This site poses a problem of mixed chemistry: leucines and tyrosines on the target's helices lie among lysines, aspartates and an arginine. A binder has to cover the greasy surface without burying those charges unpartnered.

The target is an ACB domain-containing protein from Dermanyssoidea: MSDFEKVRELDTPVRETETHSDRPVQTKCAAEVKDLKTRPSDDELLQLYGLYKQATVGDVTSEAPGILDLKGKAKYNSWTSRKGLSQDAAKKEYCELVKQLKDKYN

The binder is an antibody Fv, and it starts as: VH: EVHLVESGGGLVQPGRSLRLSCAASGFTFSSLYIHWVRQAPGKGLEWVSDISSSRGYIGYADSVKGRFTVSRDNAKNSLYLQMNSLRGEDTAIYYCAKDHVWNPEKGRSSAGVWGQGTTVTVSS VL: DIQMTQSPILLSASVGDRVTITCRASQSMFSYYNWYQQRTNGSPRLLIYAEKYLQSGVPSRFSGSGSGTDFTLTINSLQPDDEADYYCQQTDLLLNITFGAGTRLEIK

Here is the predicted structure of the unmutated complex.
Amino acid sequence: MSDFEKVRELDTPVRETETHSDRPVQTKCAAEVKDLKTRPSDDELLQLYGLYKQATVGDVTSEAPGILDLKGKAKYNSWTSRKGLSQDAAKKEYCELVKQLKDKYN
Amino acid sequence: EVHLVESGGGLVQPGRSLRLSCAASGFTFSSLYIHWVRQAPGKGLEWVSDISSSRGYIGYADSVKGRFTVSRDNAKNSLYLQMNSLRGEDTAIYYCAKDHVWNPEKGRSSAGVWGQGTTVTVSS
Amino acid sequence: DIQMTQSPILLSASVGDRVTITCRASQSMFSYYNWYQQRTNGSPRLLIYAEKYLQSGVPSRFSGSGSGTDFTLTINSLQPDDEADYYCQQTDLLLNITFGAGTRLEIK
């Protein structure tokens, strides 16, 4: 994060069109899940989702989805189960899980 | 060769029910995600529902929740959409579609297989 | 919630032209992006999957590119048969799919 926000005064002007995507801290780990030869189970992908949301947003603050929103509930439950985990700890757990999935599916 | 065939469409009155079927052939159905997608006359594509290959990871568009139920029968290589309490806005061509992309550099794409569609018309 | 913004809504061009259709997603985590063609009275046909891979049987004048939240479909050297509606489509790894509103390509 800090390196990404620095302005290089002596090299070249910072482009104003530089991307502002929310991937700079966990980009490598997130991208590596797509490189797995086999799609992980829904449960494994939901665990990654919950850790990713905890790492990038922090604790869930929204209300639970409606009872008929089955996918929304699954995503909400995974994120909520990580409530209280610091963003840095969630980033570490995310990357640990990706490493485990690489061992299982590569 | 991979094929999807929809059936069960027709003309029905508002408030009535229809059951759509999607028969799959030419690939291993039990390992696939298949979606219901619809297109109202003159409109774009709208995702409707899907169900995971193994069990109850099921999705519905907000416009159909509580009225439509998706199910699958892996022994018959078939996907079903039970449509209850039909409304005029449910009038559309209904497609089943296989859209599974995983690790595209290392595997053959299995995305982009669509049926010909089955037409549902909800009218008085 | 994923929102797909596709532009332009209507595109008019001549045979031989190069055209570009763009799609912007509100969120890009855990996603693949596809492009579909639909001719009048036809079913959707996959052109490009996972941003840049050409589907088998699709002419090489079609190409896809993009990263993050911005994706493009490029058609080089338009042919009369390219007159169609075009849709971008997002598929996330948790199997949510979303379509753009579509672009109608008219050939003069």

HC and LC denote the binder's heavy and light chains, each numbered sequentially. Every structure and outcome here is a computational prediction, with no assay behind it. Each variant is built on the best design so far and compared with it, and mutations carry forward only where stated.

## Variant 1: CDR-H2

HC Tyr57→Gly with HC Gly59→Arg is predicted to weaken binding greatly. The tyrosine lies against target Asp42, Leu46, Lys71 and Ala74, a surface glycine cannot cover. The arginine may also bring positive charge close to target Lys71. No reliable structure emerges, so both explanations are inferences.

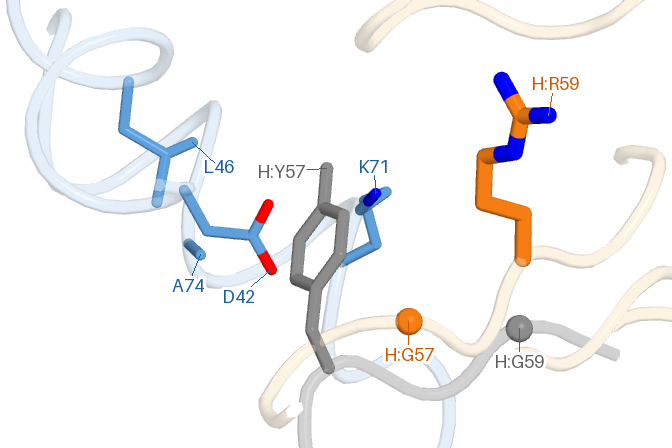
HC Tyr57→Gly and Gly59→Arg near target Asp42, Leu46, Lys71 and Ala74, with old side chains gray, new ones orange and target residues blue. Each close-up shows one of several predicted models, with close polar atoms joined by dashes; the text counts only contacts that most of the models share.

## Variant 2: Exchanging aromatics

Together, HC Tyr33→Trp and HC Trp102→Tyr are predicted to weaken binding. HC Tyr33 hydrogen-bonds to target Asp42. HC Trp102, in CDR-H3, rests on target Val33, Leu36, Thr38, Arg39 and Pro40 and hydrogen-bonds to that loop's backbone. A smaller ring may fit there less well, but the variant's placement is uncertain.

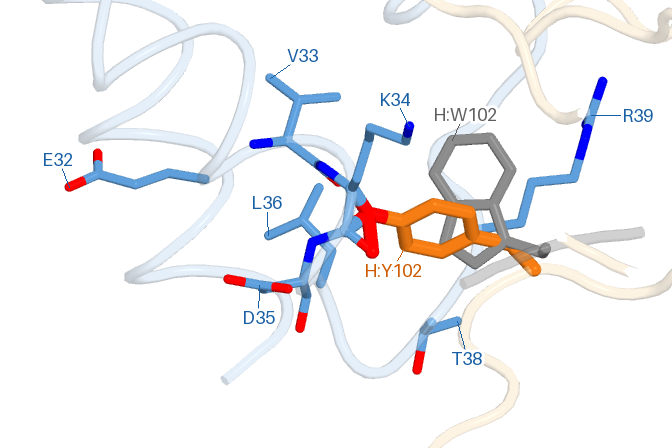
HC Trp102→Tyr beside target residues including Val33, Leu36, Thr38 and Arg39.

## Variant 3: CDR-H2 and CDR-L1

Weaker binding is predicted for HC Ser52→Met, HC Ile58→Tyr and LC Tyr32→Leu. The original residues respectively graze target Asp42, touch Leu70 and lie against Lys34. The larger HC side chains might crowd the interface, though no dependable model shows this.

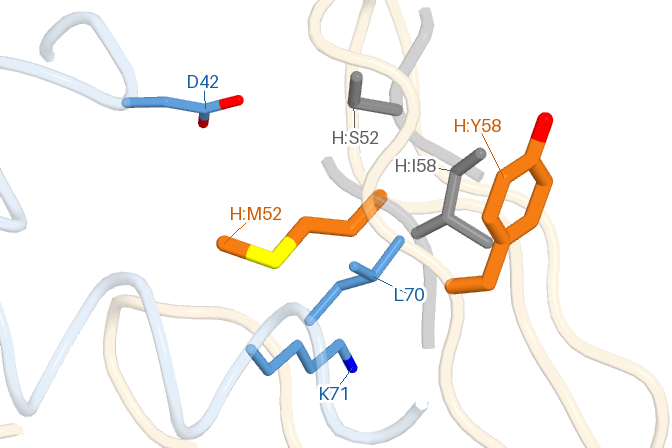
HC Ile58→Tyr and Ser52→Met near target Asp42, Leu70 and Lys71.

## Variant 4: The CDR-L3 leucines

LC Leu94→Met plus LC Leu95→Tyr is expected to weaken binding. Methionine keeps the contacts with target Leu45, Leu46 and Lys75 but loses Tyr49. Tyrosine retains a backbone hydrogen bond to target Lys71 but leaves Arg39, as does HC His100 when the binder shifts. LC Phe30 gains target Tyr52, apparently too little compensation.

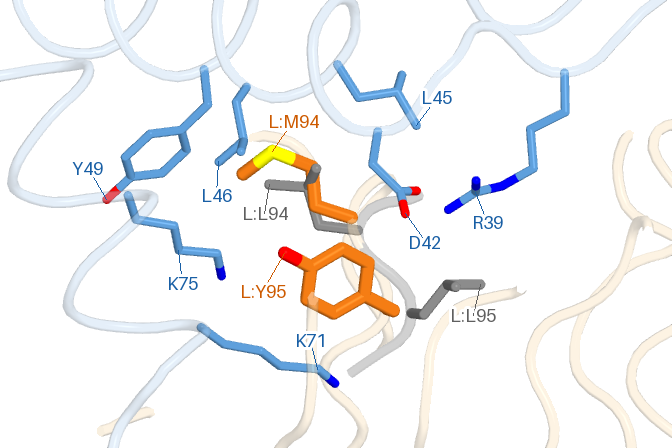
LC Leu94→Met and Leu95→Tyr among target residues including Arg39, Leu45, Leu46 and Tyr49.

## Variant 5: CDR-H3

With HC Trp102→Ile and HC Asn103→Glu, predicted binding weakens sharply. Isoleucine lacks tryptophan's broad face and ring NH. The asparagine hydrogen-bonds to the backbone of target Asp35 and Leu36, whereas glutamate has no side-chain donor and could repel Asp35. The new arrangement cannot be modelled reliably.

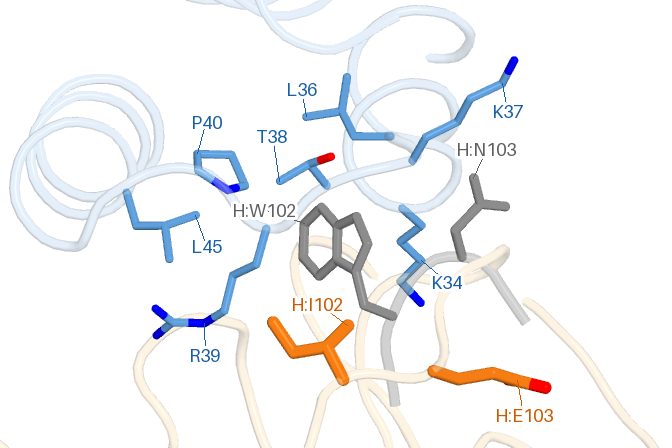
HC Trp102→Ile and Asn103→Glu near target Leu36, Thr38, Arg39 and Pro40.

## Variant 6: CDR-H1 and CDR-L1

HC Tyr33→Trp paired with LC Phe30→Pro is predicted to strengthen binding. Tryptophan keeps the hydrogen bond to target Asp42 and adds close contact with Asp42 and Lys71. Proline trades target Val33, Leu48 and Tyr94 for Ala30 and Tyr52. The binder shifts, bringing LC Asn96 against target Lys71 and breaking HC Trp102's bond to Thr38.

Both mutations carry forward, and neither can claim sole credit. Since HC Trp33 is tolerated here, HC Trp102→Tyr looks the likelier problem in variant 2.

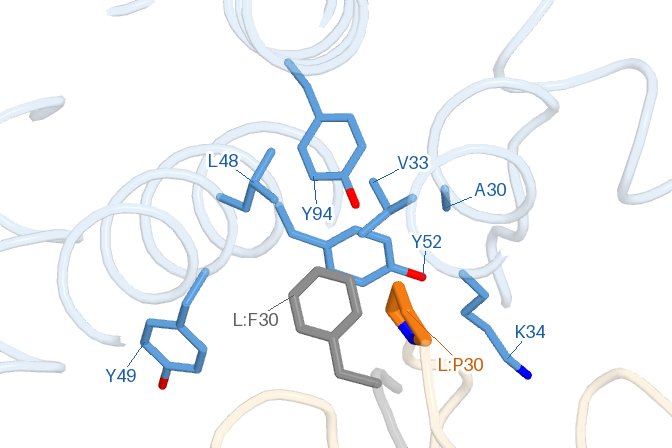
LC Phe30→Pro among target residues including Ala30, Val33, Leu48 and Tyr52.

## Variant 7: CDR-L1 and CDR-L3

Combining LC Ser31→Gln, Tyr32→Gly and Leu94→Asp is predicted to weaken binding severely. LC Ser31 makes a backbone hydrogen bond to target Lys34, and glycine removes the neighboring ring that covers this lysine. Aspartate replaces a leucine nestled against target Leu45, Leu46 and Tyr49, where burying a charge is probably costly. No trustworthy structure is available to check this.

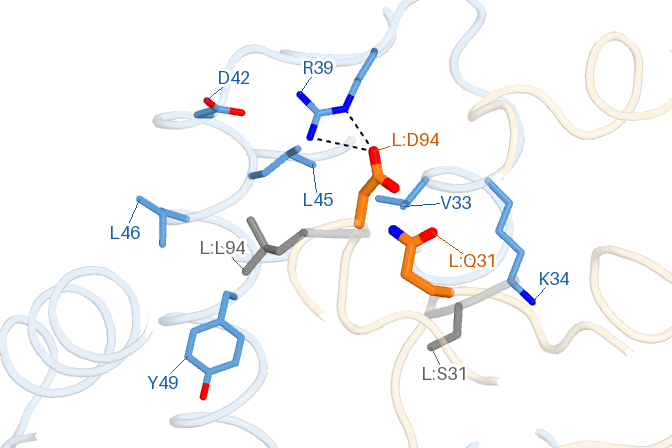
LC Leu94→Asp and Ser31→Gln near target Lys34, Leu45, Leu46 and Tyr49.

## Variant 8: Across the LC loops

Much weaker binding is computed for LC Ser31→Arg, Glu51→Gly and Leu93→Tyr. The first two add a positive charge and remove a negative one near target Lys34, plausibly causing repulsion. The third enlarges a residue that touches target Leu45 and hydrogen-bonds to Arg39 through the backbone. The resulting contacts are uncertain.

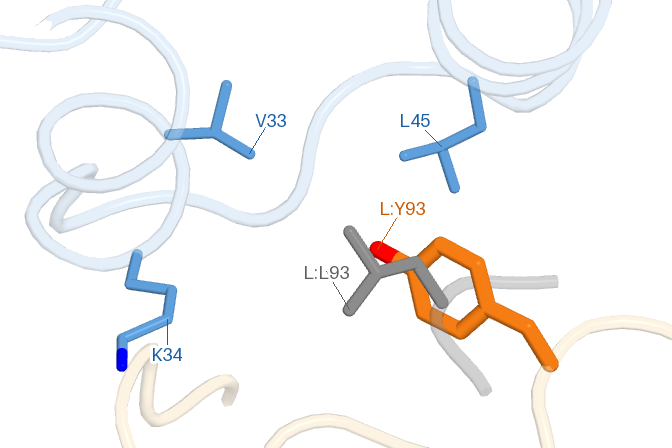
LC Leu93→Tyr beside target Val33, Lys34 and Leu45.

## Variant 9: Across both chains

HC Trp33→Tyr, HC Trp102→Gly and LC Leu95→Phe are together predicted to weaken binding. Glycine only brushes the target loop that tryptophan covered, and HC Asn103 loses its bond to target Asp35. In the shifted complex, HC Tyr33 bonds to target Lys71 instead of Asp42, while LC Phe95 adds Leu45. HC Ser52 and Ser54 gain bonds to target Asp42, but these seem unable to offset the losses.

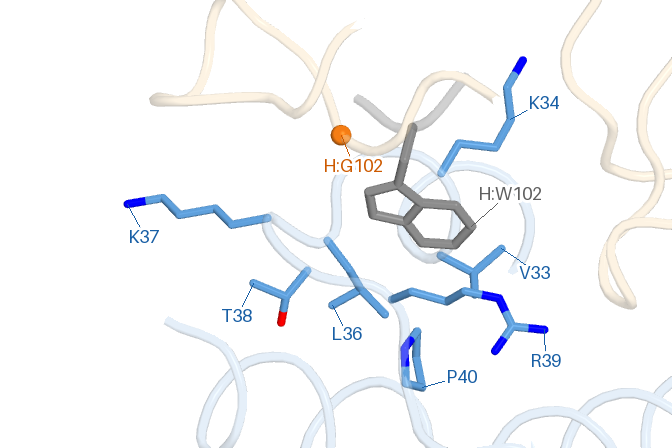
HC Trp102→Gly against target Val33, Leu36, Thr38, Arg39 and Pro40.

## Variant 10: LC aromatics and an acid

The prediction for LC Tyr32→Gln, Glu51→Asp and Leu94→Tyr is weaker binding. LC Asp51 forms a salt bridge with target Lys34, but LC Gln32 scarcely reaches that lysine. LC Tyr94 leaves target Leu45 and Leu46, touches Leu48, Tyr49 and Tyr52, and hydrogen-bonds to target Tyr94. CDR-L3 loses contacts with target Arg39, although LC Asp92 pairs with Lys75. New salt bridges evidently do not guarantee a predicted gain.

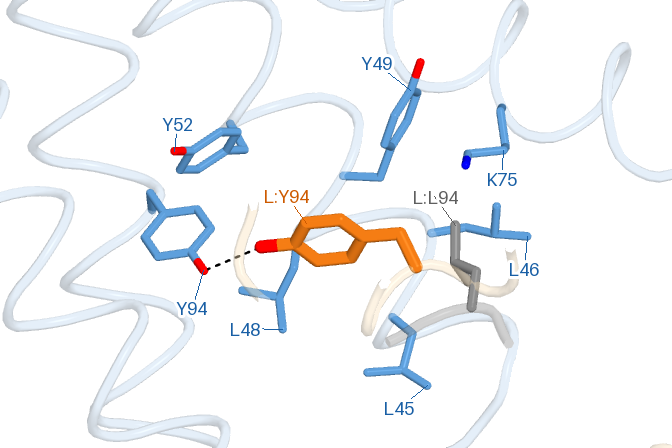
LC Leu94→Tyr among target residues including Leu48, Tyr49, Tyr52 and Tyr94.

## Variant 11: Enlarging small residues

Binding is predicted to strengthen with HC Gly56→Leu and LC Ser28→Trp. The leucine, like the glycine, only skims target Leu70. The tryptophan preserves a backbone hydrogen bond to target Tyr52 and exchanges contact with Pro24 for Ala30 and the Tyr52 residue itself. That added cover is the more visible explanation, though untested alone. Both mutations are kept.

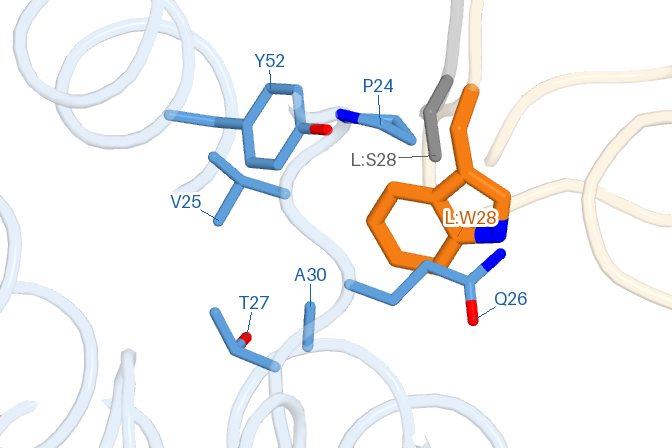
LC Ser28→Trp near target Pro24, Gln26, Ala30 and Tyr52.

## Variant 12: Introducing charges

HC Leu56→Asp, LC Ser31→Arg and LC Leu94→Arg are predicted to weaken binding drastically. Charges replace residues beside target Leu70, Lys34 and the Leu45–Tyr49 patch, respectively. No convincing complex emerges. Together with variant 7, this suggests that LC position 94 dislikes either charge, although other mutations accompany both tests.

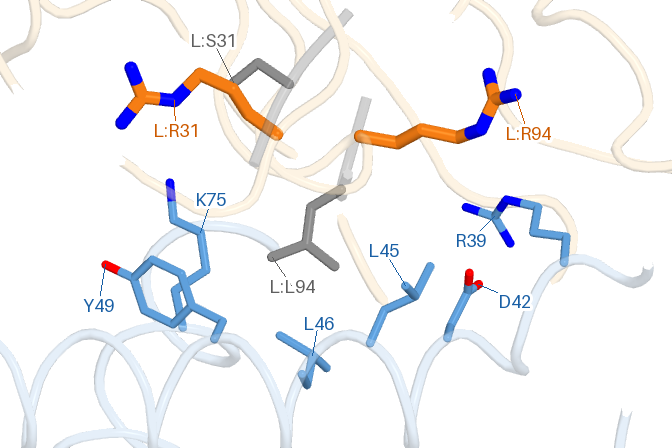
LC Leu94→Arg and Ser31→Arg, shown with target residues including Leu45, Leu46, Tyr49 and Lys75.

## Variant 13: CDR-H3 and CDR-L3

For HC Arg108→Ser with LC Leu94→Phe and Leu95→Phe, stronger binding is predicted. LC Phe94 settles against target Leu48, Tyr49 and Tyr52. LC Phe95 leaves target Arg39 and covers Leu45 and Leu46, which its neighbor has vacated, along with Asp42 and Lys71. HC position 108 remains marginal, though serine may ease repulsion from target Lys37.

All three mutations carry forward. Variants 9 and 10 each had a ring at just one of these LC positions, amid other changes, so the rings may work best as a pair.

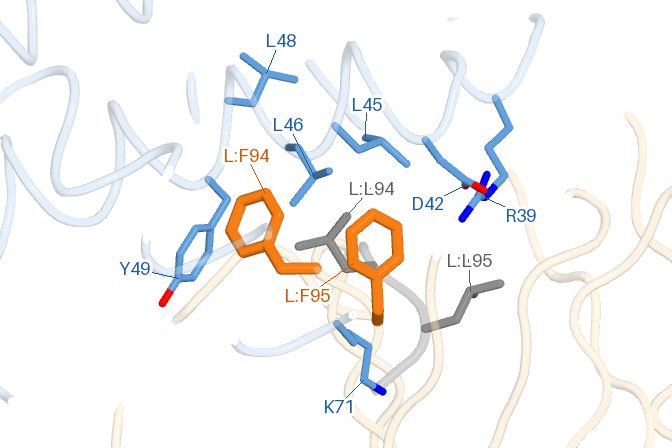
LC Leu94→Phe and Leu95→Phe against target residues including Leu45, Leu46, Leu48 and Tyr49.

## Variant 14: Along CDR-H3

HC Asn103→Thr, Glu105→Ile and Ser109→Phe are expected to weaken binding. Threonine loses asparagine's hydrogen bonds to the backbone of target Asp35 and Leu36, perhaps because it is too short. The other two positions make no lasting target contact before or after, so their new hydrophobic surface covers nothing on the target.

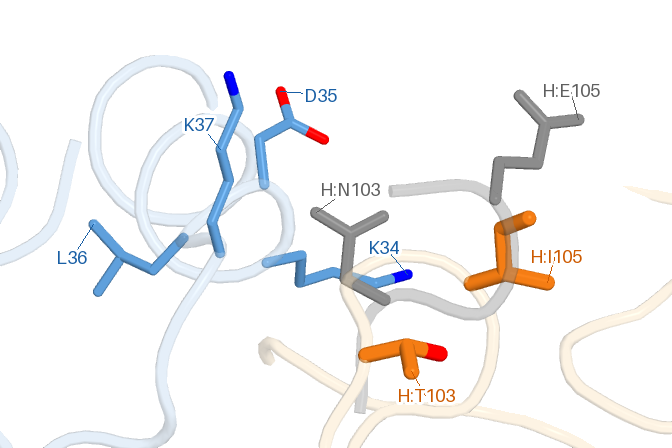
HC Asn103→Thr and Glu105→Ile near target Lys34, Asp35, Leu36 and Lys37.

## Variant 15: CDR-H3 and CDR-L1

Predicted binding weakens with HC Glu105→Ile and LC Trp28→Ser. Serine keeps the backbone hydrogen bond to target Tyr52 but gives up the ring's contacts with Gln26, Ala30 and Tyr52. This fits the reading of variant 11. However, HC Ile105, still away from the target, also appears in variant 14 and could contribute indirectly.

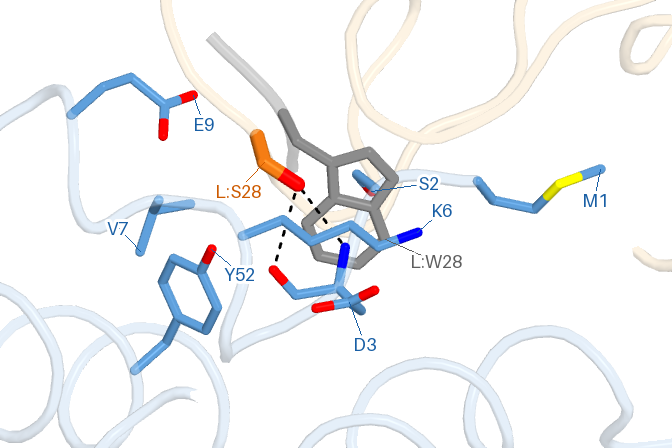
LC Trp28→Ser with target Tyr52 and N-terminal residues including Met1, Lys6 and Val7.

## What the target wants

The best design overall is variant 13, predicted to bind far more strongly than the start: VH: EVHLVESGGGLVQPGRSLRLSCAASGFTFSSLWIHWVRQAPGKGLEWVSDISSSRLYIGYADSVKGRFTVSRDNAKNSLYLQMNSLRGEDTAIYYCAKDHVWNPEKGSSSAGVWGQGTTVTVSS VL: DIQMTQSPILLSASVGDRVTITCRASQWMPSYYNWYQQRTNGSPRLLIYAEKYLQSGVPSRFSGSGSGTDFTLTINSLQPDDEADYYCQQTDLFFNITFGAGTRLEIK

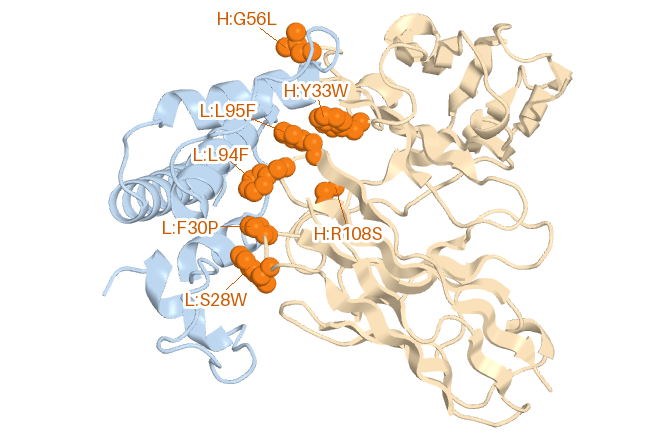
The final complex, with the target pale blue, the binder pale orange and side chains that differ from the start as orange spheres.

The predictions favor broad, uncharged rings over the target's helical patch. LC Phe94 and Phe95 share the surface from target Leu45 to Tyr52, while LC Trp28, Met29 and Pro30 gather around Tyr52. HC Trp33 and Tyr57 combine aromatic contact with hydrogen bonds to target Asp42 and Asp43, respectively.

The target's Leu36–Pro40 loop appears to want tryptophan at HC 102 and asparagine at HC 103, both bonding to its backbone. LC Tyr32 covers target Lys34. Salt bridges from HC Asp50 to target Lys71 and HC Lys65 to target Asp69 are present at both start and finish, but were never tested.

The predictions argue against charge at LC 94, added positive charge near target Lys34, and smaller side chains at HC 57, HC 102, LC 28 or LC 32. Because every variant combines mutations, each preference remains an inference.